A phenylalanine sits near the end of a helix in our target, a DUF5615 domain-containing protein from Thermoprotei. A nanobody gathers around its ring and reaches along the helix, where leucine lies among charged side chains. Every structure here is a model, and every outcome is computed rather than measured.

Target: MHRVRLVFDIPCIGFARRYKRVLEAKGIEVIIPSDGVARHDLSLHAYAVSRNAIVVTTDKRFPDPKIVLPMYTKEGKKPKYEKWHTALMKELRRLRAGFNATDKSDPFHY

Starting nanobody: EVQLQASGGGLVQAGGSLRLSCAASGSNFRVYAMAWYRQSPGKERELVAKSSLLRTRIADSVKGRFTISNDAAKNTVDLQMNSLKPEDTAVYYCNAVVSDADDPDGELYHVWGQGTQVTVSS

Modelled complex:
């Protein structure tokens, strides 16, 4: 429960390899699945569930638990890996913020 | 907008079990966390359990008896309550922290359910 585990879908594996050490330095476990596991969405999903991991993908239709990285910028171009790193870290911060916010029970504390 | 619908409350004898369920519905939203709170007469509302994709927490007073499960694909959170005691009698409230699905920088905000009564008789 203390460590975030990420399993990377095929479109994201190059990013995962490039950023593995950066993410691990932040306490994130980076799992790059074997070709056999990653080949089909159901296999990757089942693998991630069995390891208590979140799938990082570009496919909005991928079953949860997932984090979706943008396939294209607003200009329609492929995002650079720095953009994906920023997006991933932002989503992790928002998940943490959402978890912490429920501690205060705030319909009464806007 | 986003609404929470809870179900599963009722009357049960001590030692029994109940399962509460809560579903978030609406358009263009993303759920970041879901939780169950409870409030007994004369007491402040307290956290029972909370869950996100990253973490789960159970209140110490119910640890070992209650479990929370989240189905993120369905935007549902369930609370399985076992070995119920009269002290667990309360109104139980579902809570979600959400944002606009179309805005990755959008504000996170709370949504509350109406509450469901759980009564545990001795």
């Amino acid at each position: 429960m203390h460590r975030v585990r990420l399993v990377f879908d095929i479109p994201c594996i190059g990013f995962a390899r490039r950023y593995k050490r950066v993410l691990e330095a932040k306490g994130i476990e980076v799992i790059i699945p074997s070709d056999g596991v990653a080949r089909h969405d159901l296999s990757l999903h089942a693998y991630a569930v069995s390891r208590n991991a979140i799938v990082v993908t570009t496919d909005k239709r991928f079953p949860d638990p997932k984090i979706v990285l943008p396939m294209y910028t607003k200009e329609g171009k492929k995002p650079k890996y720095e953009k994906w790193h920023t997006a991933l870290m932002k989503e992790l911060r928002r998940l943490r913020a959402g978890f912490n916010a429920t501690d205060k029970s705030d319909p009464f504390h806007y | 907008e986003v609404q929470l619908q809870a179900s599963g409350g009722g009357l049960v004898q001590a030692g029994g079990s109940l399962r509460l369920s809560c579903a978030a519905s609406g358009s263009n939203f993303r759920v970041y966390a879901m939780a169950w709170y409870r409030q007994s007469p004369g007491k402040e509302r307290e956290l029972v359990a909370k869950s996100s994709l990253l973490r789960t927490r159970i209140a110490d007073s119910v640890k070992g008896r209650f479990t929370i499960s989240n189905d993120a694909a369905k935007n549902t959170v369930d609370l399985q309550m076992n070995s119920l005691k009269p002290e667990d009698t309360a109104v139980y409230y579902c809570n979600a922290v959400v944002s606009d699905a179309d805005d990755p920088d959008g504000e996170l905000y709370h949504v509350w359910g109406q509450g469901t009564q759980v009564t545990v008789s001795s």

Numbering is sequential along each chain, with no antibody scheme. All mutations belong to the binder.

## Round 1

Is Lys50Leu/Pro104Ser predicted to outperform the start? In CDR2, Lys50 touches target Phe99, hydrogen-bonds to its backbone and pairs with target Asp103. In CDR3, Pro104's backbone bonds to target Arg94.

No, it underperforms. Ser104 keeps that bond, while Leu50 only rests against target Phe99 and Thr102, so the missing amine is our suspect.

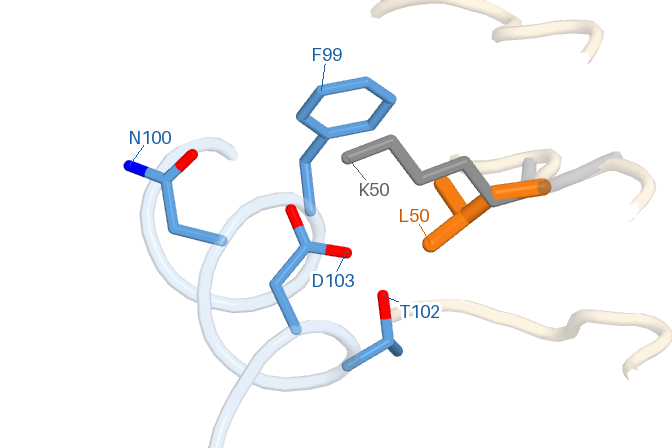
Lys50Leu beside target Phe99 and Asp103, with the old side chain gray, the new orange and target residues blue. Throughout, dashed lines are the polar contacts of just the one model drawn; some don't hold up in repeat predictions, and the text doesn't count them.

## Round 2

Arg30, in CDR1, forms a salt bridge with target Glu91. Would Arg30Tyr make predicted binding worse or better?

Worse. Tyrosine merely grazes target Lys66, Glu91 and Leu95. A neutral ring apparently cannot replace the charge pair.

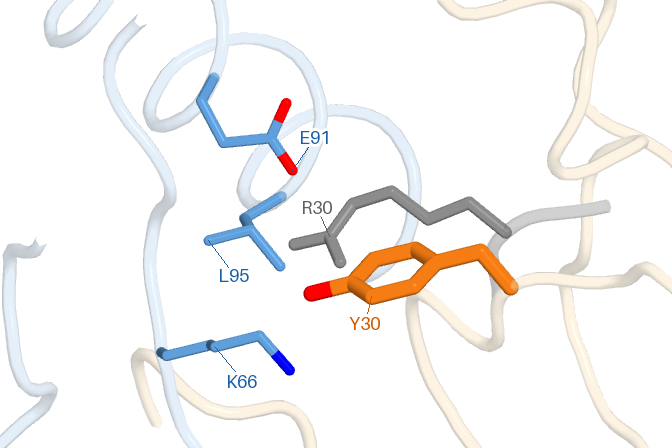
Arg30Tyr with target Lys66, Glu91 and Leu95.

## Round 3

Is Thr56Val/Leu108Glu expected to bind worse? CDR2's Thr56 brushes target Phe99, and CDR3's Leu108 leans on target Ala97.

Yes, far worse. Val56 remains peripheral. Glu108 bridges to target Arg93 and Arg94, but binder Lys50 and Ser99 lose hydrogen bonds. New charge pairs may not repay the loss of nonpolar packing.

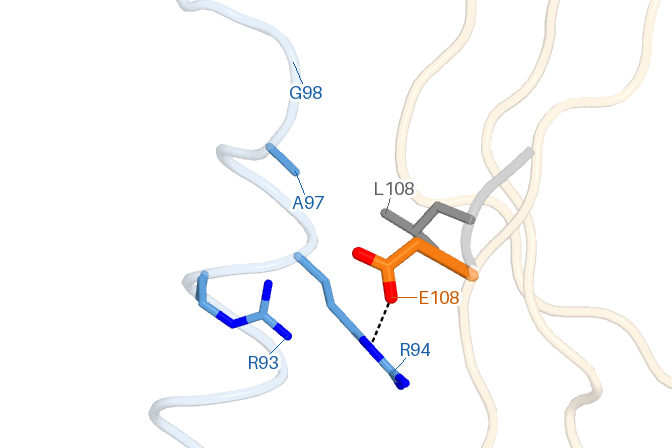
Leu108Glu with target Arg93, Arg94 and Ala97.

## Round 4

Would Arg30Leu/Leu54Ala lose grip in the model? Arg30 pairs with target Glu91, while CDR2's Leu54 nestles among target Val4, Leu95 and Arg96.

Yes, its predicted grip loosens sharply, and no dependable arrangement emerges. Losing either the charge or the hydrophobic bulk could be responsible.

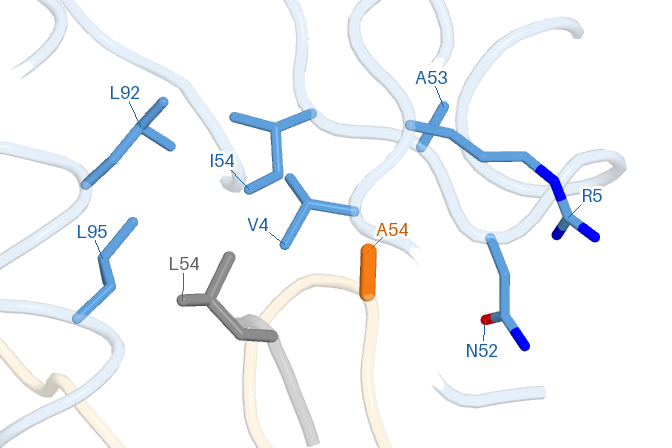
Leu54Ala with target Val4, Ile54 and Leu95.

## Round 5

Does Arg57Lys outperform the working design in computed binding? Arg57, in CDR2, only skims target Phe99.

Yes, it does, and we carry it forward. Lys57 lightly touches target Phe99 and Asp103, and framework Ala72 gains contact with target Pro65. These small differences do not clearly explain the gain.

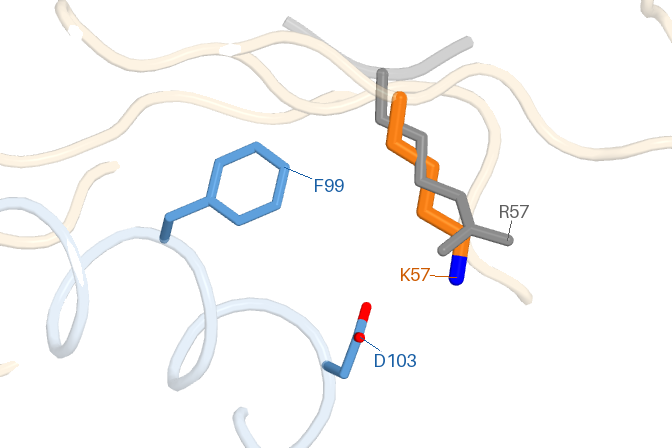
Arg57Lys with target Phe99 and Asp103.

## Round 6

CDR1's Tyr32 lies across target Glu91, Arg94 and Leu95, hydrogen-bonding to the charged ones. CDR3's Asp105 pairs with target Lys90. Would Tyr32Arg/Asp105Tyr make modelled binding worse or better?

Much worse, leaving the binder's placement uncertain. Adding a positive charge and removing a negative one plausibly clashes with this basic stretch of helix.

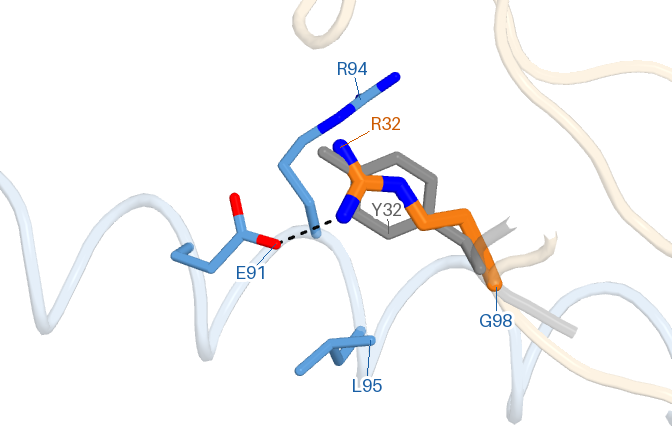
Tyr32Arg with target Glu91, Arg94 and Leu95.

## Round 7

Is Asp100Tyr/His110Gln predicted to bind worse? Within CDR3, Asp100 has no lasting target contact, while His110 meets target Ala101 and Ser105.

Yes, worse. Tyr100 stays unengaged, and Gln110 trades packing for a bond to target Ala101's backbone. Binder Arg30 and Tyr32 also lose polar contacts, so the cost may be spread out.

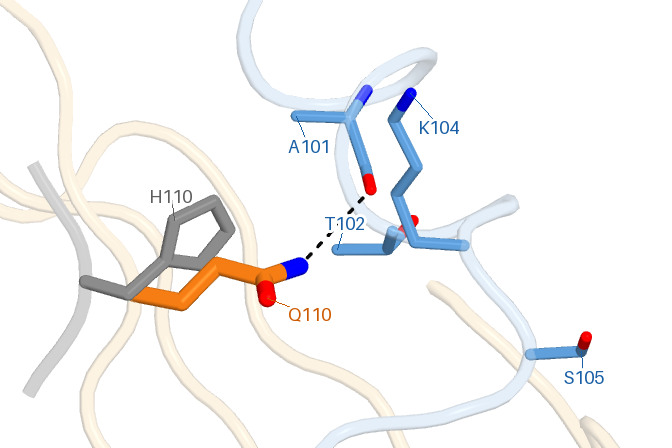
His110Gln with target Ala101 and Ser105.

## Round 8

Leu53, in CDR2, touches target Ile54, Pro65 and Leu95. If Leu53Ala were made, would it lose grip?

No, its predicted grip stays about the same, and the working design stands. Of those partners, Ala53 keeps only target Ile54, suggesting that leucine's extra reach adds little.

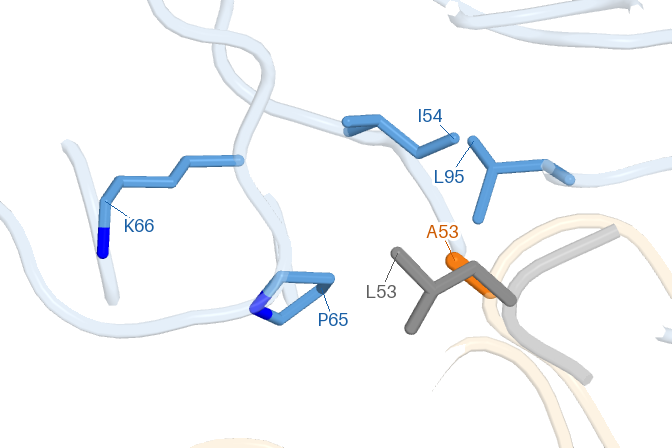
Leu53Ala with target Ile54, Pro65 and Leu95.

## Round 9

Is Leu53Ala/Leu108Phe expected to outperform the working design? Leu53 has the contacts we just met, and Leu108 rests on target Ala97.

Yes, and both mutations stay. Binder Phe108 spreads across target Arg94, Ala97, Gly98 and Ala101. Since Leu53Ala alone was neutral, the ring probably earns the credit: alanine and glycine leave a shallow surface that a flat side chain can cover.

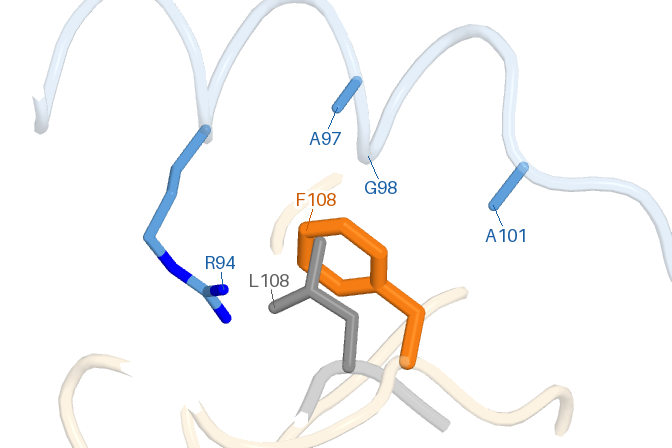
Leu108Phe with target Arg94, Ala97, Gly98 and Ala101.

## Round 10

Would Ser51Phe/Leu54Gln/Phe108Tyr worsen or improve computed binding? CDR2's Ser51 grazes target Phe99, Leu54 sits among target Val4, Ile54, Leu95 and Arg96, and Phe108 covers the helix.

It worsens it, and the binder shifts. Phe51 scarcely engages, Tyr108 preserves the ring's contacts, and Gln54 retains only target Val4. A polar amide in a greasy patch is the likeliest cause, though it is not tested alone.

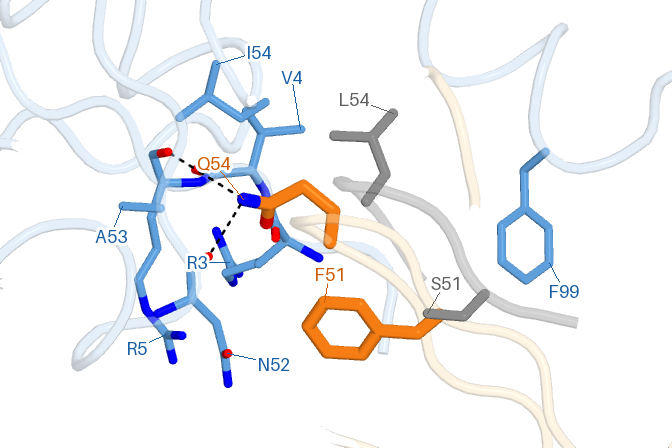
Leu54Gln and Ser51Phe with target Val4, Asn52, Ile54 and Phe99.

## Round 11

Is Leu54Tyr/Asp105Trp a worse binder in the model? Leu54 occupies the patch around target Val4, and Asp105 bridges to target Lys90.

Yes, far worse, with no reliable complex to inspect. Tyrosine may crowd the patch, and tryptophan cannot supply the salt bridge.

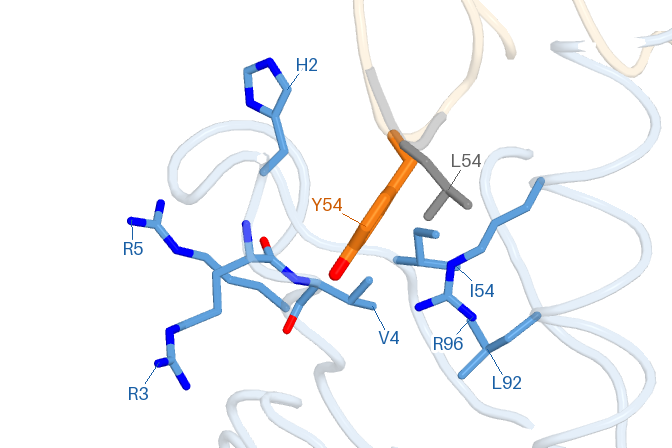
Leu54Tyr, laid onto the earlier design's pose, with target Val4, Ile54 and Arg96.

## Round 12

Would Lys50Leu by itself lose grip? Lys50 still lies against target Phe99 and bonds to its backbone.

Yes, the predicted grip loosens greatly, and the model cannot settle on a placement. This isolates the lysine we suspected in round 1. It probably matters because it offers both a hydrocarbon stem and a hydrogen-bonding tip.

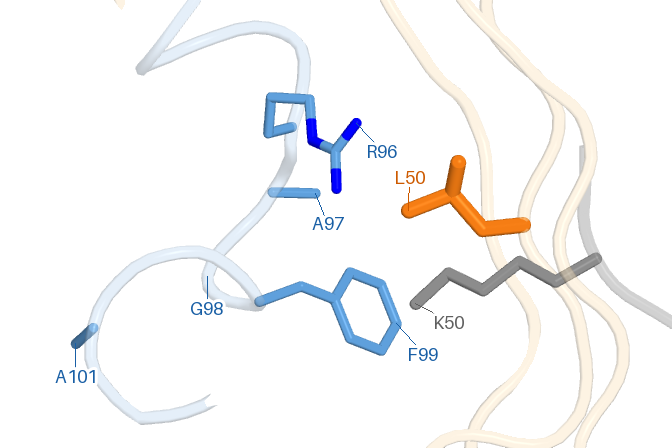
Lys50Leu with target Gly98, Phe99 and Ala101.

## Round 13

Is Tyr32Phe/Ser52Gly/Leu54Ile predicted to outperform the working design? Tyr32 now covers target Arg94, Leu95 and Gly98, bonding to the arginine. Ser52 touches target Phe99, and Leu54 fills its hydrophobic patch.

Yes, and all three carry forward. Phe32 keeps the packing without the bond, suggesting that the hydroxyl is dispensable. Gly52 hardly reaches target Phe99. Binder Ile54 contacts target Val4, Leu95 and Arg96, and its backbone bonds to target His2. Framework Arg45 also pairs with target Asp106. The fit may be subtly better, but we cannot credit any single mutation.

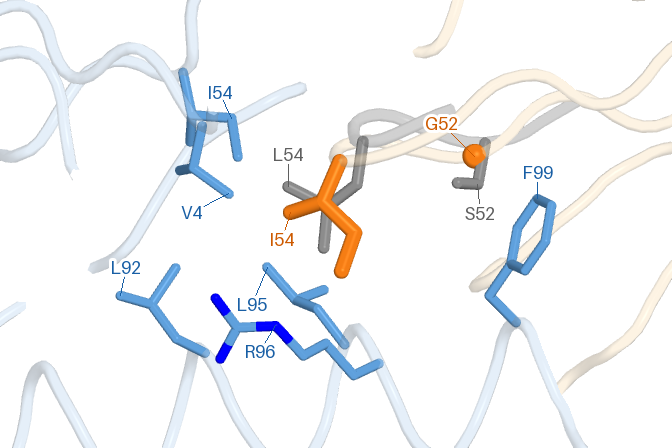
Leu54Ile and Ser52Gly with target Val4, Leu95, Arg96 and Phe99.

## Round 14

Arg30 pairs with target Glu91 but sits near the like charge of target Arg94, and binder Phe108 covers the shallow helical surface. Would Arg30Asp/Phe108Leu make expected binding worse or better?

Far worse, with no trustworthy arrangement. Aspartate may repel target Glu91, while leucine presumably surrenders the ring's coverage.

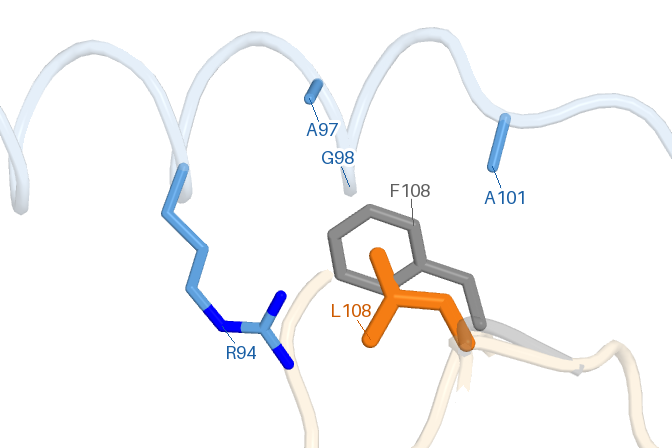
Phe108Leu, laid onto the earlier design's pose, with target Arg94, Ala97 and Ala101.

## Round 15

Is Phe32Pro/Thr56Glu computed to bind worse? Phe32 spans target Arg94, Leu95 and Gly98, while Thr56 brushes target His2.

Yes, much worse. The binder moves, Pro32 holds only target Gly98, and Glu56 skims target Phe99. Losing the ring probably hurts, and proline may also distort CDR1.

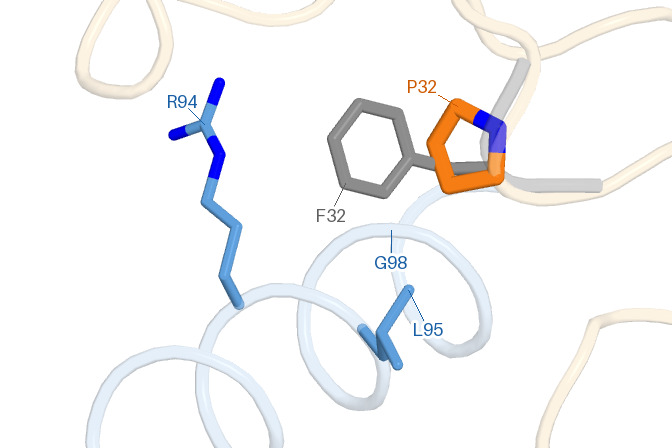
Phe32Pro with target Arg94, Leu95 and Gly98.

## Round 16

Would Ala33Val/Ala53Pro/Val97Ile lose grip? CDR1's Ala33 meets target Phe99, Ala53 meets target Ile54 and Leu95, and CDR3's Val97 meets target Gly98.

Yes, its modelled grip loosens. Val33 keeps its partner, Pro53 adds target Pro65, and Ile97 moves to target Thr102. Framework Trp112 loses its bond to target Asp103. Perhaps extra bulk disturbs an already close fit.

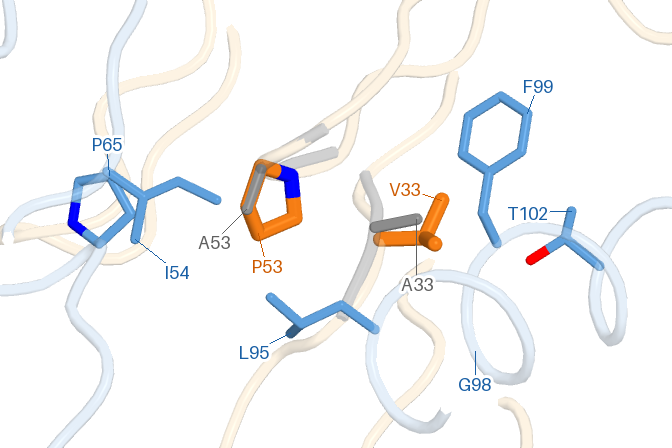
Ala53Pro and Ala33Val with target Ile54, Pro65, Leu95 and Phe99.

## Round 17

Does Lys57Thr/Gly106Asn outperform the working design in predicted binding? Lys57 grazes target Phe99, and the backbone of CDR3's Gly106 bonds to target Arg94.

No, it underperforms badly, and its placement is unresolved. Glycine may permit a turn that presents this backbone, though losing the lysine could also matter.

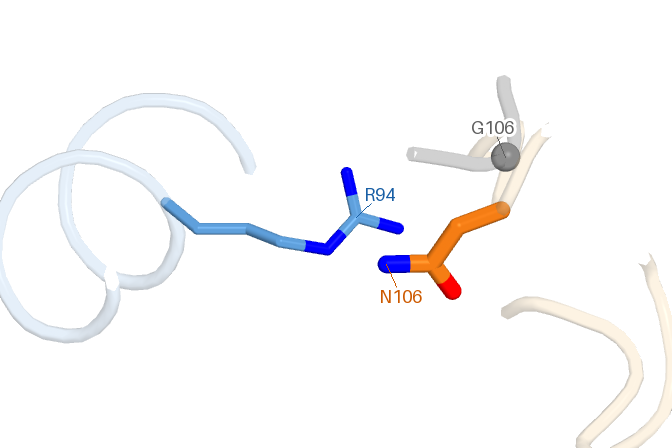
Gly106Asn, laid onto the earlier design's pose, with target Arg94.

## What does this target want?

The best design comes from round 13. It carries Tyr32Phe/Ser52Gly/Leu53Ala/Leu54Ile/Arg57Lys/Leu108Phe and is predicted to bind far better than the start.

Final nanobody: EVQLQASGGGLVQAGGSLRLSCAASGSNFRVFAMAWYRQSPGKERELVAKSGAIRTKIADSVKGRFTISNDAAKNTVDLQMNSLKPEDTAVYYCNAVVSDADDPDGEFYHVWGQGTQVTVSS

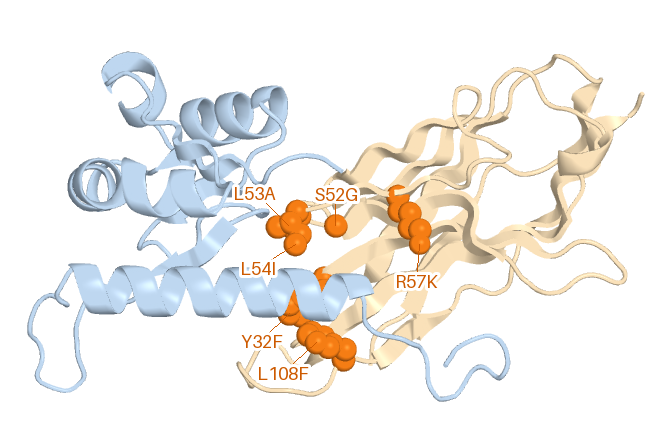
The final complex, with the target pale blue, the binder pale orange and side chains that differ from the start as orange spheres.

The predictions favor phenylalanines at binder positions 32 and 108, covering the helix around target Arg94 and Gly98, and a medium, branched hydrophobic residue at 54, against target Val4 and Leu95. They also favor keeping binder Arg30 opposite target Glu91 and binder Lys50 at target Phe99, each supported by a single mutation. The case for binder Asp105 and Gly106 is less direct, since they change only alongside other residues. Binder positions 52 and 53 can be small, and lysine is preferred to arginine at 57.

What should we avoid? The models disfavor removing those charged anchors or either ring, and combinations that make binder position 54 tiny, polar or bulky. A new salt bridge or hydrogen bond does not guarantee a predicted gain when existing packing is lost.